A tyrosine on a helix of 5-formyltetrahydrofolate cyclo-ligase from Flavobacteriales marks the site considered here, with hydrophobic side chains and a histidine nearby. The binder is a 64-residue miniprotein that meets this target with β-strands, a loop and a helix. All structures and binding effects below come from computation, and none is an experimental finding.

Target sequence: MNKRKIRLKYKSKRSSITEIERDENSINIANNCLKLPIWKLSNYHIFLPIEDKIEVNTEFLIYILHGKDKTIVVPKVLDKGAEMTHLLLQDNTTLKVSKYGVPEPVSGIEIAPSEIDVVFVPLLAFDELGNRVGYGKGYYDRFLTICREDTVFIGLSFFTPEAIIPFEKTDIPLNFCVTPHKIYTFKNNFIK

Starting binder: MRRIEFESRRYRVRYDRDDVLLQFQLDNGETLFVADDGVLIVDKNNEVIVFRKPFRFFRRLFRR

Predicted complex (target, then binder):
Amino acid sequence: MNKRKIRLKYKSKRSSITEIERDENSINIANNCLKLPIWKLSNYHIFLPIEDKIEVNTEFLIYILHGKDKTIVVPKVLDKGAEMTHLLLQDNTTLKVSKYGVPEPVSGIEIAPSEIDVVFVPLLAFDELGNRVGYGKGYYDRFLTICREDTVFIGLSFFTPEAIIPFEKTDIPLNFCVTPHKIYTFKNNFIK
Amino acid sequence: MRRIEFESRRYRVRYDRDDVLLQFQLDNGETLFVADDGVLIVDKNNEVIVFRKPFRFFRRLFRR
Repeated sequence: MNKRKIRLKYKSKRSSITEIERDENSINIANNCLKLPIWKLSNYHIFLPIEDKIEVNTEFLIYILHGKDKTIVVPKVLDKGAEMTHLLLQDNTTLKVSKYGVPEPVSGIEIAPSEIDVVFVPLLAFDELGNRVGYGKGYYDRFLTICREDTVFIGLSFFTPEAIIPFEKTDIPLNFCVTPHKIYTFKNNFIK
Repeated sequence: MRRIEFESRRYRVRYDRDDVLLQFQLDNGETLFVADDGVLIVDKNNEVIVFRKPFRFFRRLFRR
């Protein structure tokens, strides 16, 4: 199945999820994330959910990170070149919804990608090898390439993996992906 | 009206039942509670060891 068909399949599957189901699944994802071997690390990058796209609700993970006194970094999309800046989330941070429907900090301290220990990666689908399909804009493809080699990439998904997704040599695979029911660990990320 | 109370030398917190929205079981017998006024961690002896005010935006994103 090509990436276009995979995107259509998973956008359709997402549209059938109720808001109650989204939150229940997202809480289960957060509970499963607590079992990951990441919690000695300090600096966590996490997306804020887009209101209109039925993404994993990361607020539950953000509560956990906040309670554990972790540094929380969130993306802000720039208007050009599939680029993002990465801003520290603080107690007094003001969010505004961008023209793309994404909650983003109005302002904040920039955090370099090299300082990030863990990235929670949004996706539509993933496979059993740790490959992923996003929305096709390339924001995370670009971002993940400039992170450290030892940065941990964690996908969050409502759904089980495909057997295989088409990938290119420049694609950065996940280390883990977490669903409401299971944690997937991918071996290929340890060979570097 | 039932209250959920946690007390230690550093923190004294009381909640009505509806004020505690969520809990997460952590390692080592610790529990993380999410309430309207903050996030707290309670150890296995029911002592509050962490209390943090919410991010200002949490209530908007969390509301049903």

Each design makes one or more substitutions in the baseline, the best-scoring binder up to that point.

Problem. Binder Phe24, on strand 3, rests against target Ile27, Ala30, Asn31, Leu34 and Ile64. What does F24I do?

Solution. The design scores far below the baseline and is dropped. The model cannot place it on the target with confidence. Isoleucine is hydrophobic but short and branched, and probably cannot cover the patch that the flat ring spans.

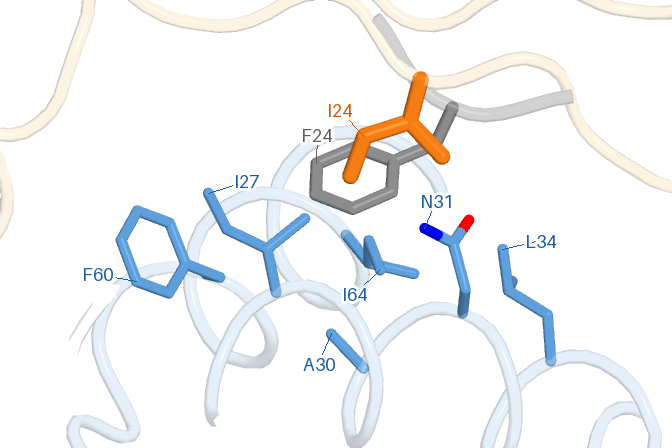
F24I laid onto the earlier pose near target Ile27, Asn31, Leu34 and Ile64, with the old side chain gray, the new one orange and target residues blue. These views use one predicted model apiece and draw its polar contacts as dashes; the text follows the consensus of the predictions, so the two can differ.

Problem. On the same strand, binder Leu22 touches target Ile27 and Phe60. How does L22Y fare?

Solution. It is predicted to strengthen binding and becomes the baseline. Tyr22 keeps the same partners, while binder Phe24 loses touch with target Ala30 and Leu34. The contacts alone do not explain the gain, though a ring may fit against Phe60 better than leucine does.

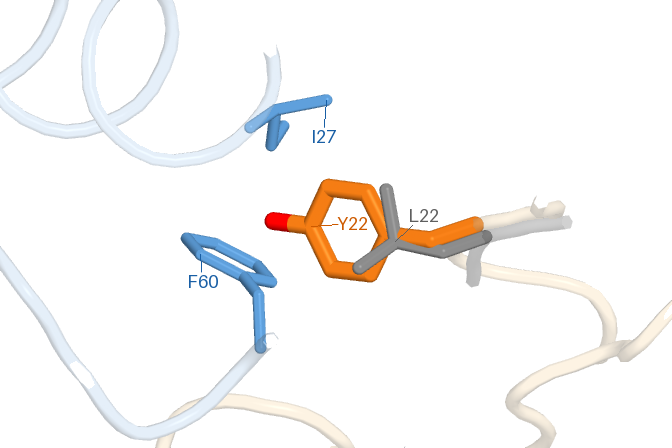
L22Y with target Ile27 and Phe60.

Problem. Binder Phe55, in the loop before the helix, contacts target His66, Ile72, Leu89, Gln90 and Asp91. Binder Arg56, in the helix, makes a backbone-to-backbone hydrogen bond with Asp91. What follows from F55P with R56S?

Solution. The design scores level with the baseline, which stays. Pro55 touches only His66 and Asp91. Ser56 keeps the backbone bond and adds another to the Asp91 backbone, and binder Leu32 picks up target Gly67. These gains may offset the lost ring, or the ring may matter little.

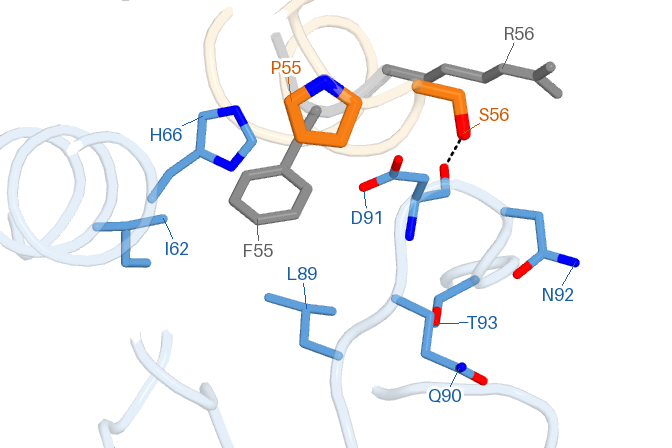
F55P and R56S near target His66, Leu89, Gln90 and Asp91.

Problem. What happens with F55P alone, replacing the ring that lies against target His66, Ile72, Leu89, Gln90 and Asp91?

Solution. Predicted affinity is about the same, and the substitution is not kept. Pro55 again touches His66 and Asp91. The binder's helix adjusts: Phe57 gains target Gln90 and Asp91, Leu61 gains Leu95, and Phe58 loses Ile62. The ring at 55 appears dispensable even without Ser56, perhaps because its neighbours compensate.

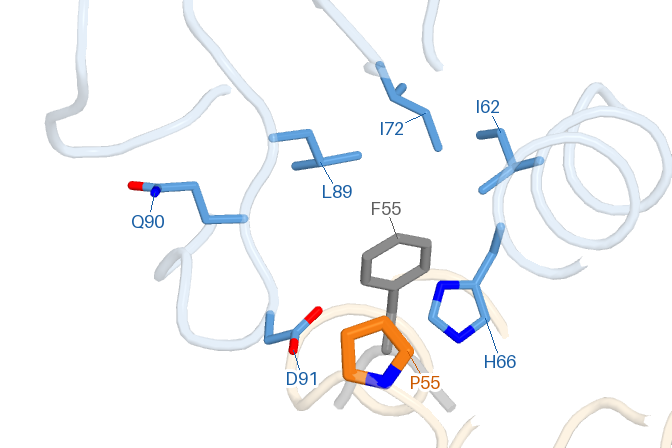
F55P with target Ile62, His66, Ile72, Leu89, Gln90 and Asp91.

Problem. Binder Leu32, on strand 4, touches target Ile64, and binder Phe58, in the helix, lies against Ile62 and Tyr63. What is the effect of L32Y with F58D?

Solution. The design scores about even with the baseline and is set aside. The pose shifts, with Tyr32 touching both Tyr63 and Ile64 and Asp58 finding no lasting partner. Among other rearrangements, binder Phe24 trades Ile64 for Tyr63, and the backbone of binder Asp27 hydrogen-bonds to target Asn31. New packing around Tyr63 may make up for the missing phenylalanine.

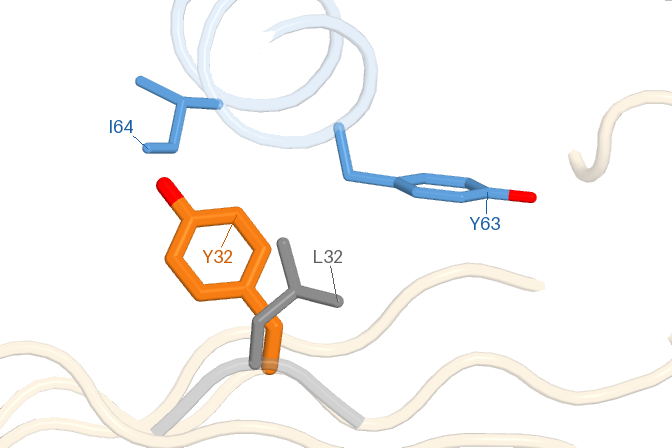
L32Y with target Tyr63 and Ile64, the old binder laid onto the new pose.

Problem. In the baseline, binder Phe24 contacts target Ile27, Asn31, Phe60 and Ile64, while Leu61 in the binder's helix has no consistent contact. How do F24M and L61V fare together?

Solution. Predicted affinity is far lower, and the pair is discarded. No reliable pose emerges. Loss of the ring at 24 is the likelier cause, given F24I, but valine is a poor helix former and may contribute.

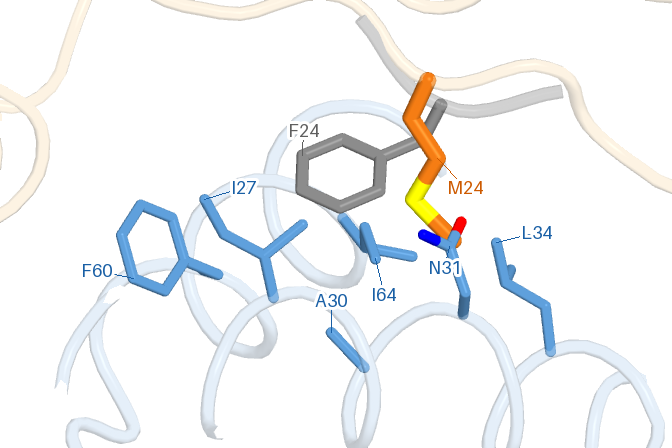
F24M laid onto the earlier pose near target Ile27, Asn31, Phe60 and Ile64.

Problem. Binder Arg56 bonds through its backbone to target Asp91, and binder Phe57 leans on target Leu89 and Leu95. What do R56L and F57M do?

Solution. The score hardly moves, so the baseline stands. Leu56 keeps the backbone bond, which needs no particular side chain, and touches target Asn92. Met57 makes no steady contact. Either the ring at 57 contributes little or Leu56 makes up for it.

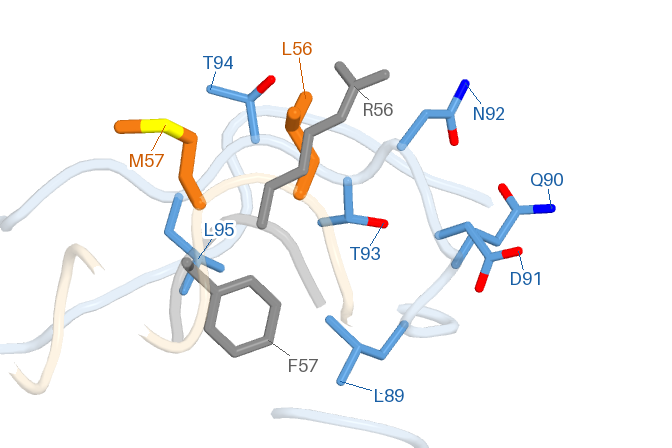
R56L and F57M near target Leu89, Asp91, Asn92 and Leu95.

Problem. Binder Leu61 has no regular partner in the baseline. What does L61R change?

Solution. Predicted binding is essentially unchanged, and leucine stays. Arg61 packs against target Glu59 and forms a salt bridge with it. Such a pair may earn little because both charges give up favorable contact with water to form it.

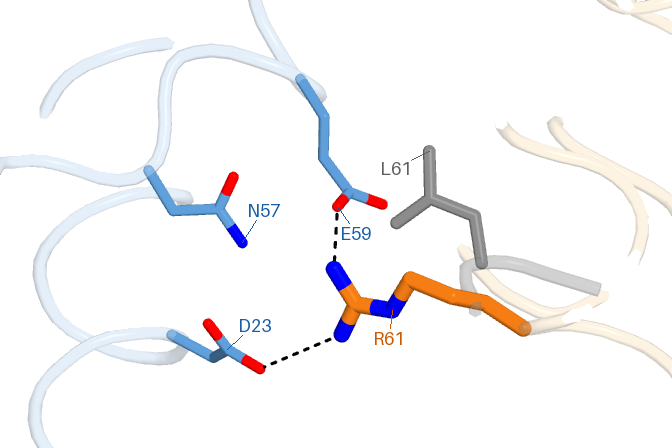
L61R with target Asp23, Asn57 and Glu59, the old binder laid onto the new pose.

Problem. Binder Leu26, on strand 3, touches target Leu34, and binder Phe58 covers Ile62 and Tyr63. What comes of L26E with F58P?

Solution. The pair is predicted to weaken binding greatly and is dropped. Glu26 still touches Leu34 and gains a salt bridge to target Lys68. Pro58 contacts target Leu95 in place of the old partners, and binder Phe57 takes over Ile62. Proline may distort the helix, and a charge may suit Leu34 poorly, but this design cannot separate the two.

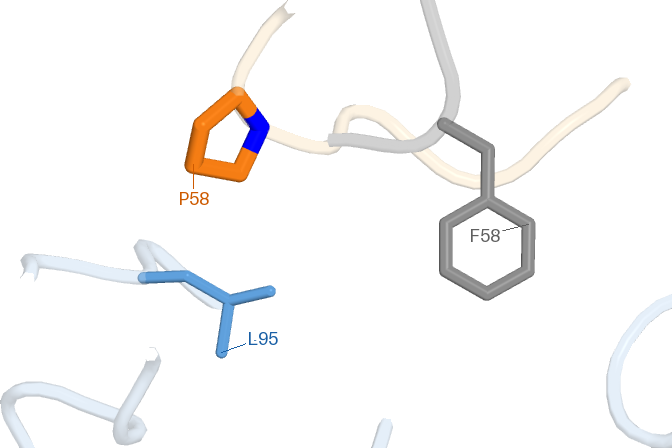
F58P with target Leu95, the old binder laid onto the new pose.

Problem. Binder Arg52, on strand 6, lies along target His66, Gly67 and Asp69, hydrogen-bonding to the His66 backbone and forming a salt bridge with Asp69. How does R52K compare?

Solution. It scores on a par with the baseline and is not adopted. Lys52 loses the hydrogen bond and the Gly67 contact but keeps the salt bridge and its packing against His66 and Asp69. A long, positive side chain seems to be enough.

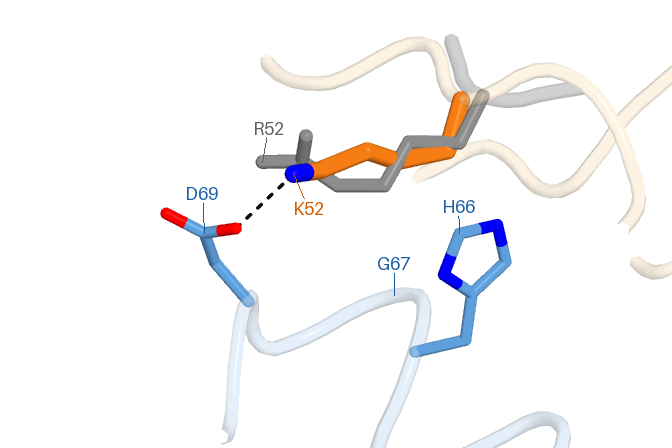
R52K with target His66, Gly67 and Asp69.

Problem. Binder Leu32 meets target Ile64, and binder Phe58 meets Ile62 and Tyr63. What is the result of L32I with F58V?

Solution. This design scores far below the baseline and is rejected. Its position on the target is uncertain, so no new contacts can be assigned. Losing Phe58 need not be ruinous, as the design with Asp58 and Tyr32 shows. Here there may be no large side chain at 32 to compensate, or valine may unsettle the helix.

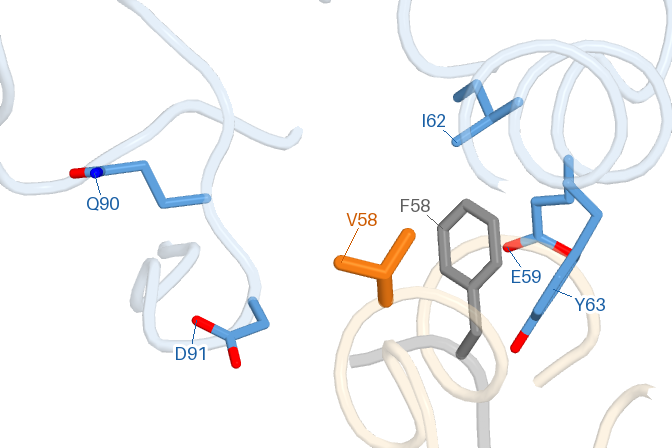
F58V laid onto the earlier pose near target Glu59, Ile62 and Tyr63.

Problem. Binder Val20 sits in a loop and makes no steady contact with the target. What does V20L do?

Solution. Predicted affinity is higher, and this design becomes the baseline. Leu20 has no lasting target contact either, so the contacts offer no explanation. An effect on the binder's own fold is possible.

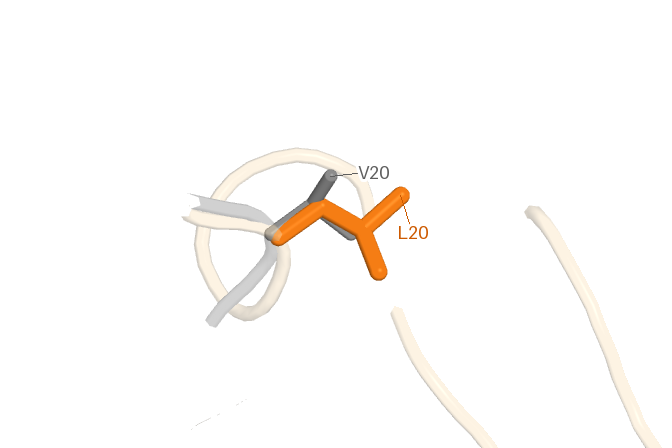
V20L, with no target residue close enough to be drawn.

Problem. Binder Leu26 rests on target Leu34. How does L26M fare?

Solution. The design scores below the baseline, so leucine is retained. Met26 still touches Leu34, but binder Val39 loses target Tyr63. The more flexible methionine may seat the sheet less well.

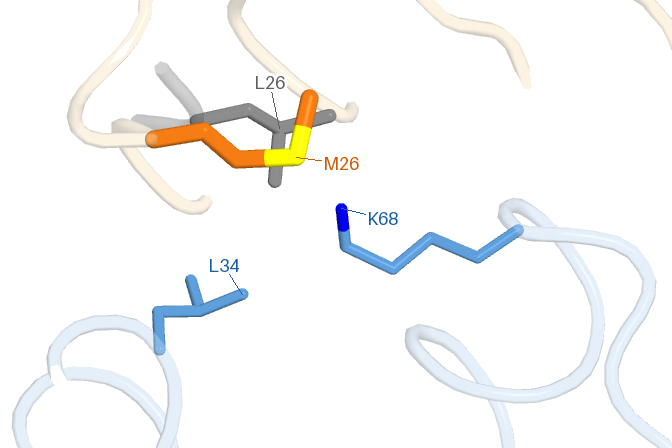
L26M with target Leu34 and Lys68.

Problem. In the binder's loop, Pro54 only grazes target His66, while Phe55 now contacts Ile62, His66, Ile72, Leu89, Gln90 and Asp91. What do P54L and F55P do together?

Solution. They are predicted to strengthen binding, and both enter the baseline. Leu54 packs against target Tyr63, and Pro55 touches His66 and Asp91. Binder Leu32 loses target Ile64, and binder Arg56 loses its backbone bond to Asp91. Since F55P alone makes no difference on an earlier baseline, leucine against the tyrosine ring is a plausible source of the gain. P54L is not tested alone, however, and may depend on the proline beside it.

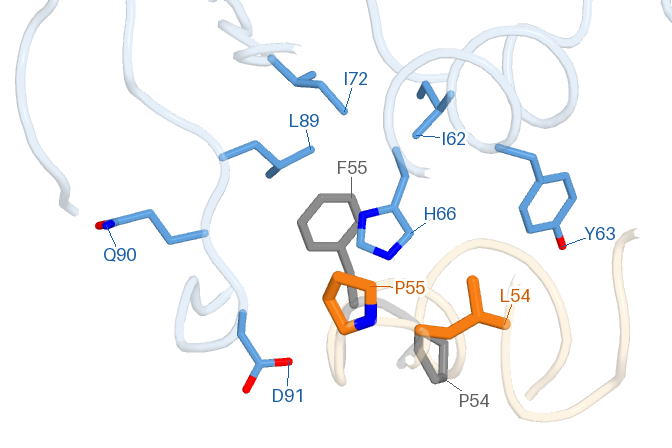
P54L and F55P near target Tyr63, His66, Leu89 and Asp91.

Problem. With the loop changed, binder Arg52 still lies along target His66, Gly67 and Asp69, with the same hydrogen bond and salt bridge. What does R52K do in this setting?

Solution. The two designs score about alike, and arginine stays. Lys52 keeps the bond to the His66 backbone, the packing against His66 and Gly67, and the Asp69 salt bridge. Again, either positive residue appears to serve.

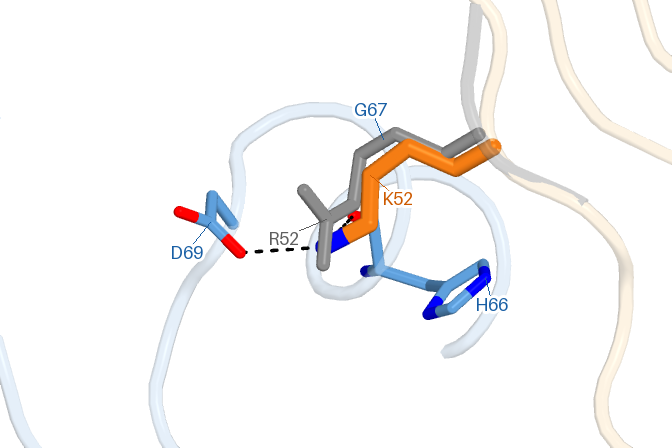
R52K with target His66, Gly67 and Asp69.

Problem. On strand 6, binder Val50 just brushes target Gly67, and binder Arg52 engages His66, Gly67 and Asp69. What is the effect of V50R with R52K?

Solution. Predicted affinity holds steady, and the baseline is kept. Arg50 hydrogen-bonds to the Gly67 backbone. Lys52 retains its His66 contacts and the Asp69 salt bridge but no longer packs against Gly67 or Asp69. The added bond may simply replace one to water.

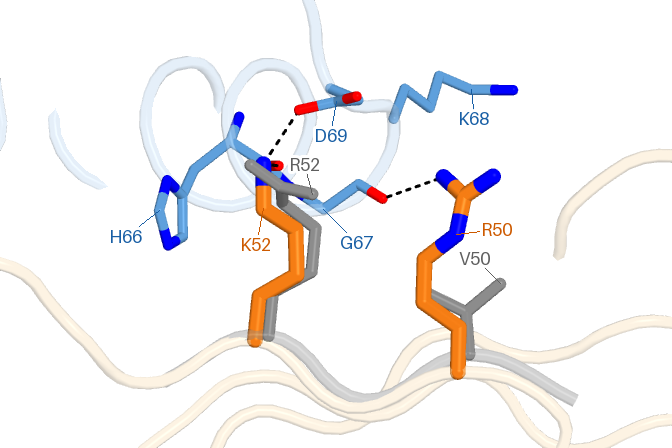
V50R and R52K with target His66, Gly67, Lys68 and Asp69.

The best design carries V20L, L22Y, P54L and F55P. It scores far above the starting binder, and its interface is predicted with confidence.

Final binder: MRRIEFESRRYRVRYDRDDLLYQFQLDNGETLFVADDGVLIVDKNNEVIVFRKLPRFFRRLFRR

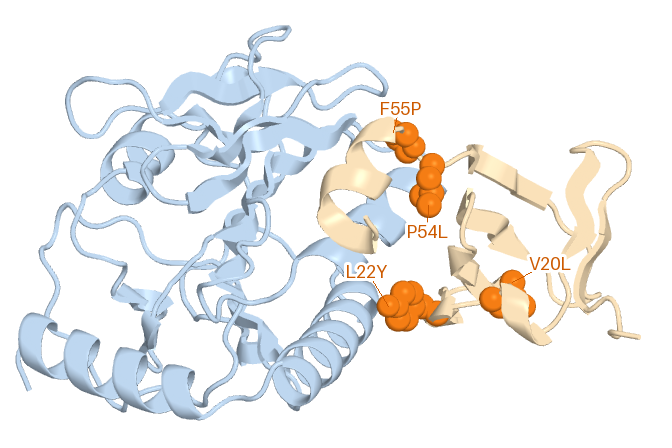
The final complex, with the target pale blue, the binder pale orange and side chains that differ from the start as orange spheres.

The predictions favor a binder that covers the target's hydrophobic helical surface. On strand 3, they favor tyrosine at 22 against target Ile27, Phe60 and Tyr63, phenylalanine at 24 against Ile27, Asn31, Phe60 and Ile64, and leucine at 26 against Leu34. Target Tyr63 is further enclosed by binder Val34, Val39, Phe58 and Leu54, the last favored together with Pro55. Binder Phe57, Leu61 and Phe62 extend the hydrophobic cover, although 57 and 61 tolerate the methionine and arginine designs, respectively. At the polar edge, arginine or lysine at 52 pairs with target Asp69, and the backbone of binder Lys53 bonds to His66. Leucine is also preferred at 20, for reasons the contacts do not reveal.

The predictions argue against giving up the ring at 24 or placing methionine at 26. They also disfavor the pairs L26E with F58P and L32I with F58V, and show no net reward in the designs that add salt bridges or hydrogen bonds.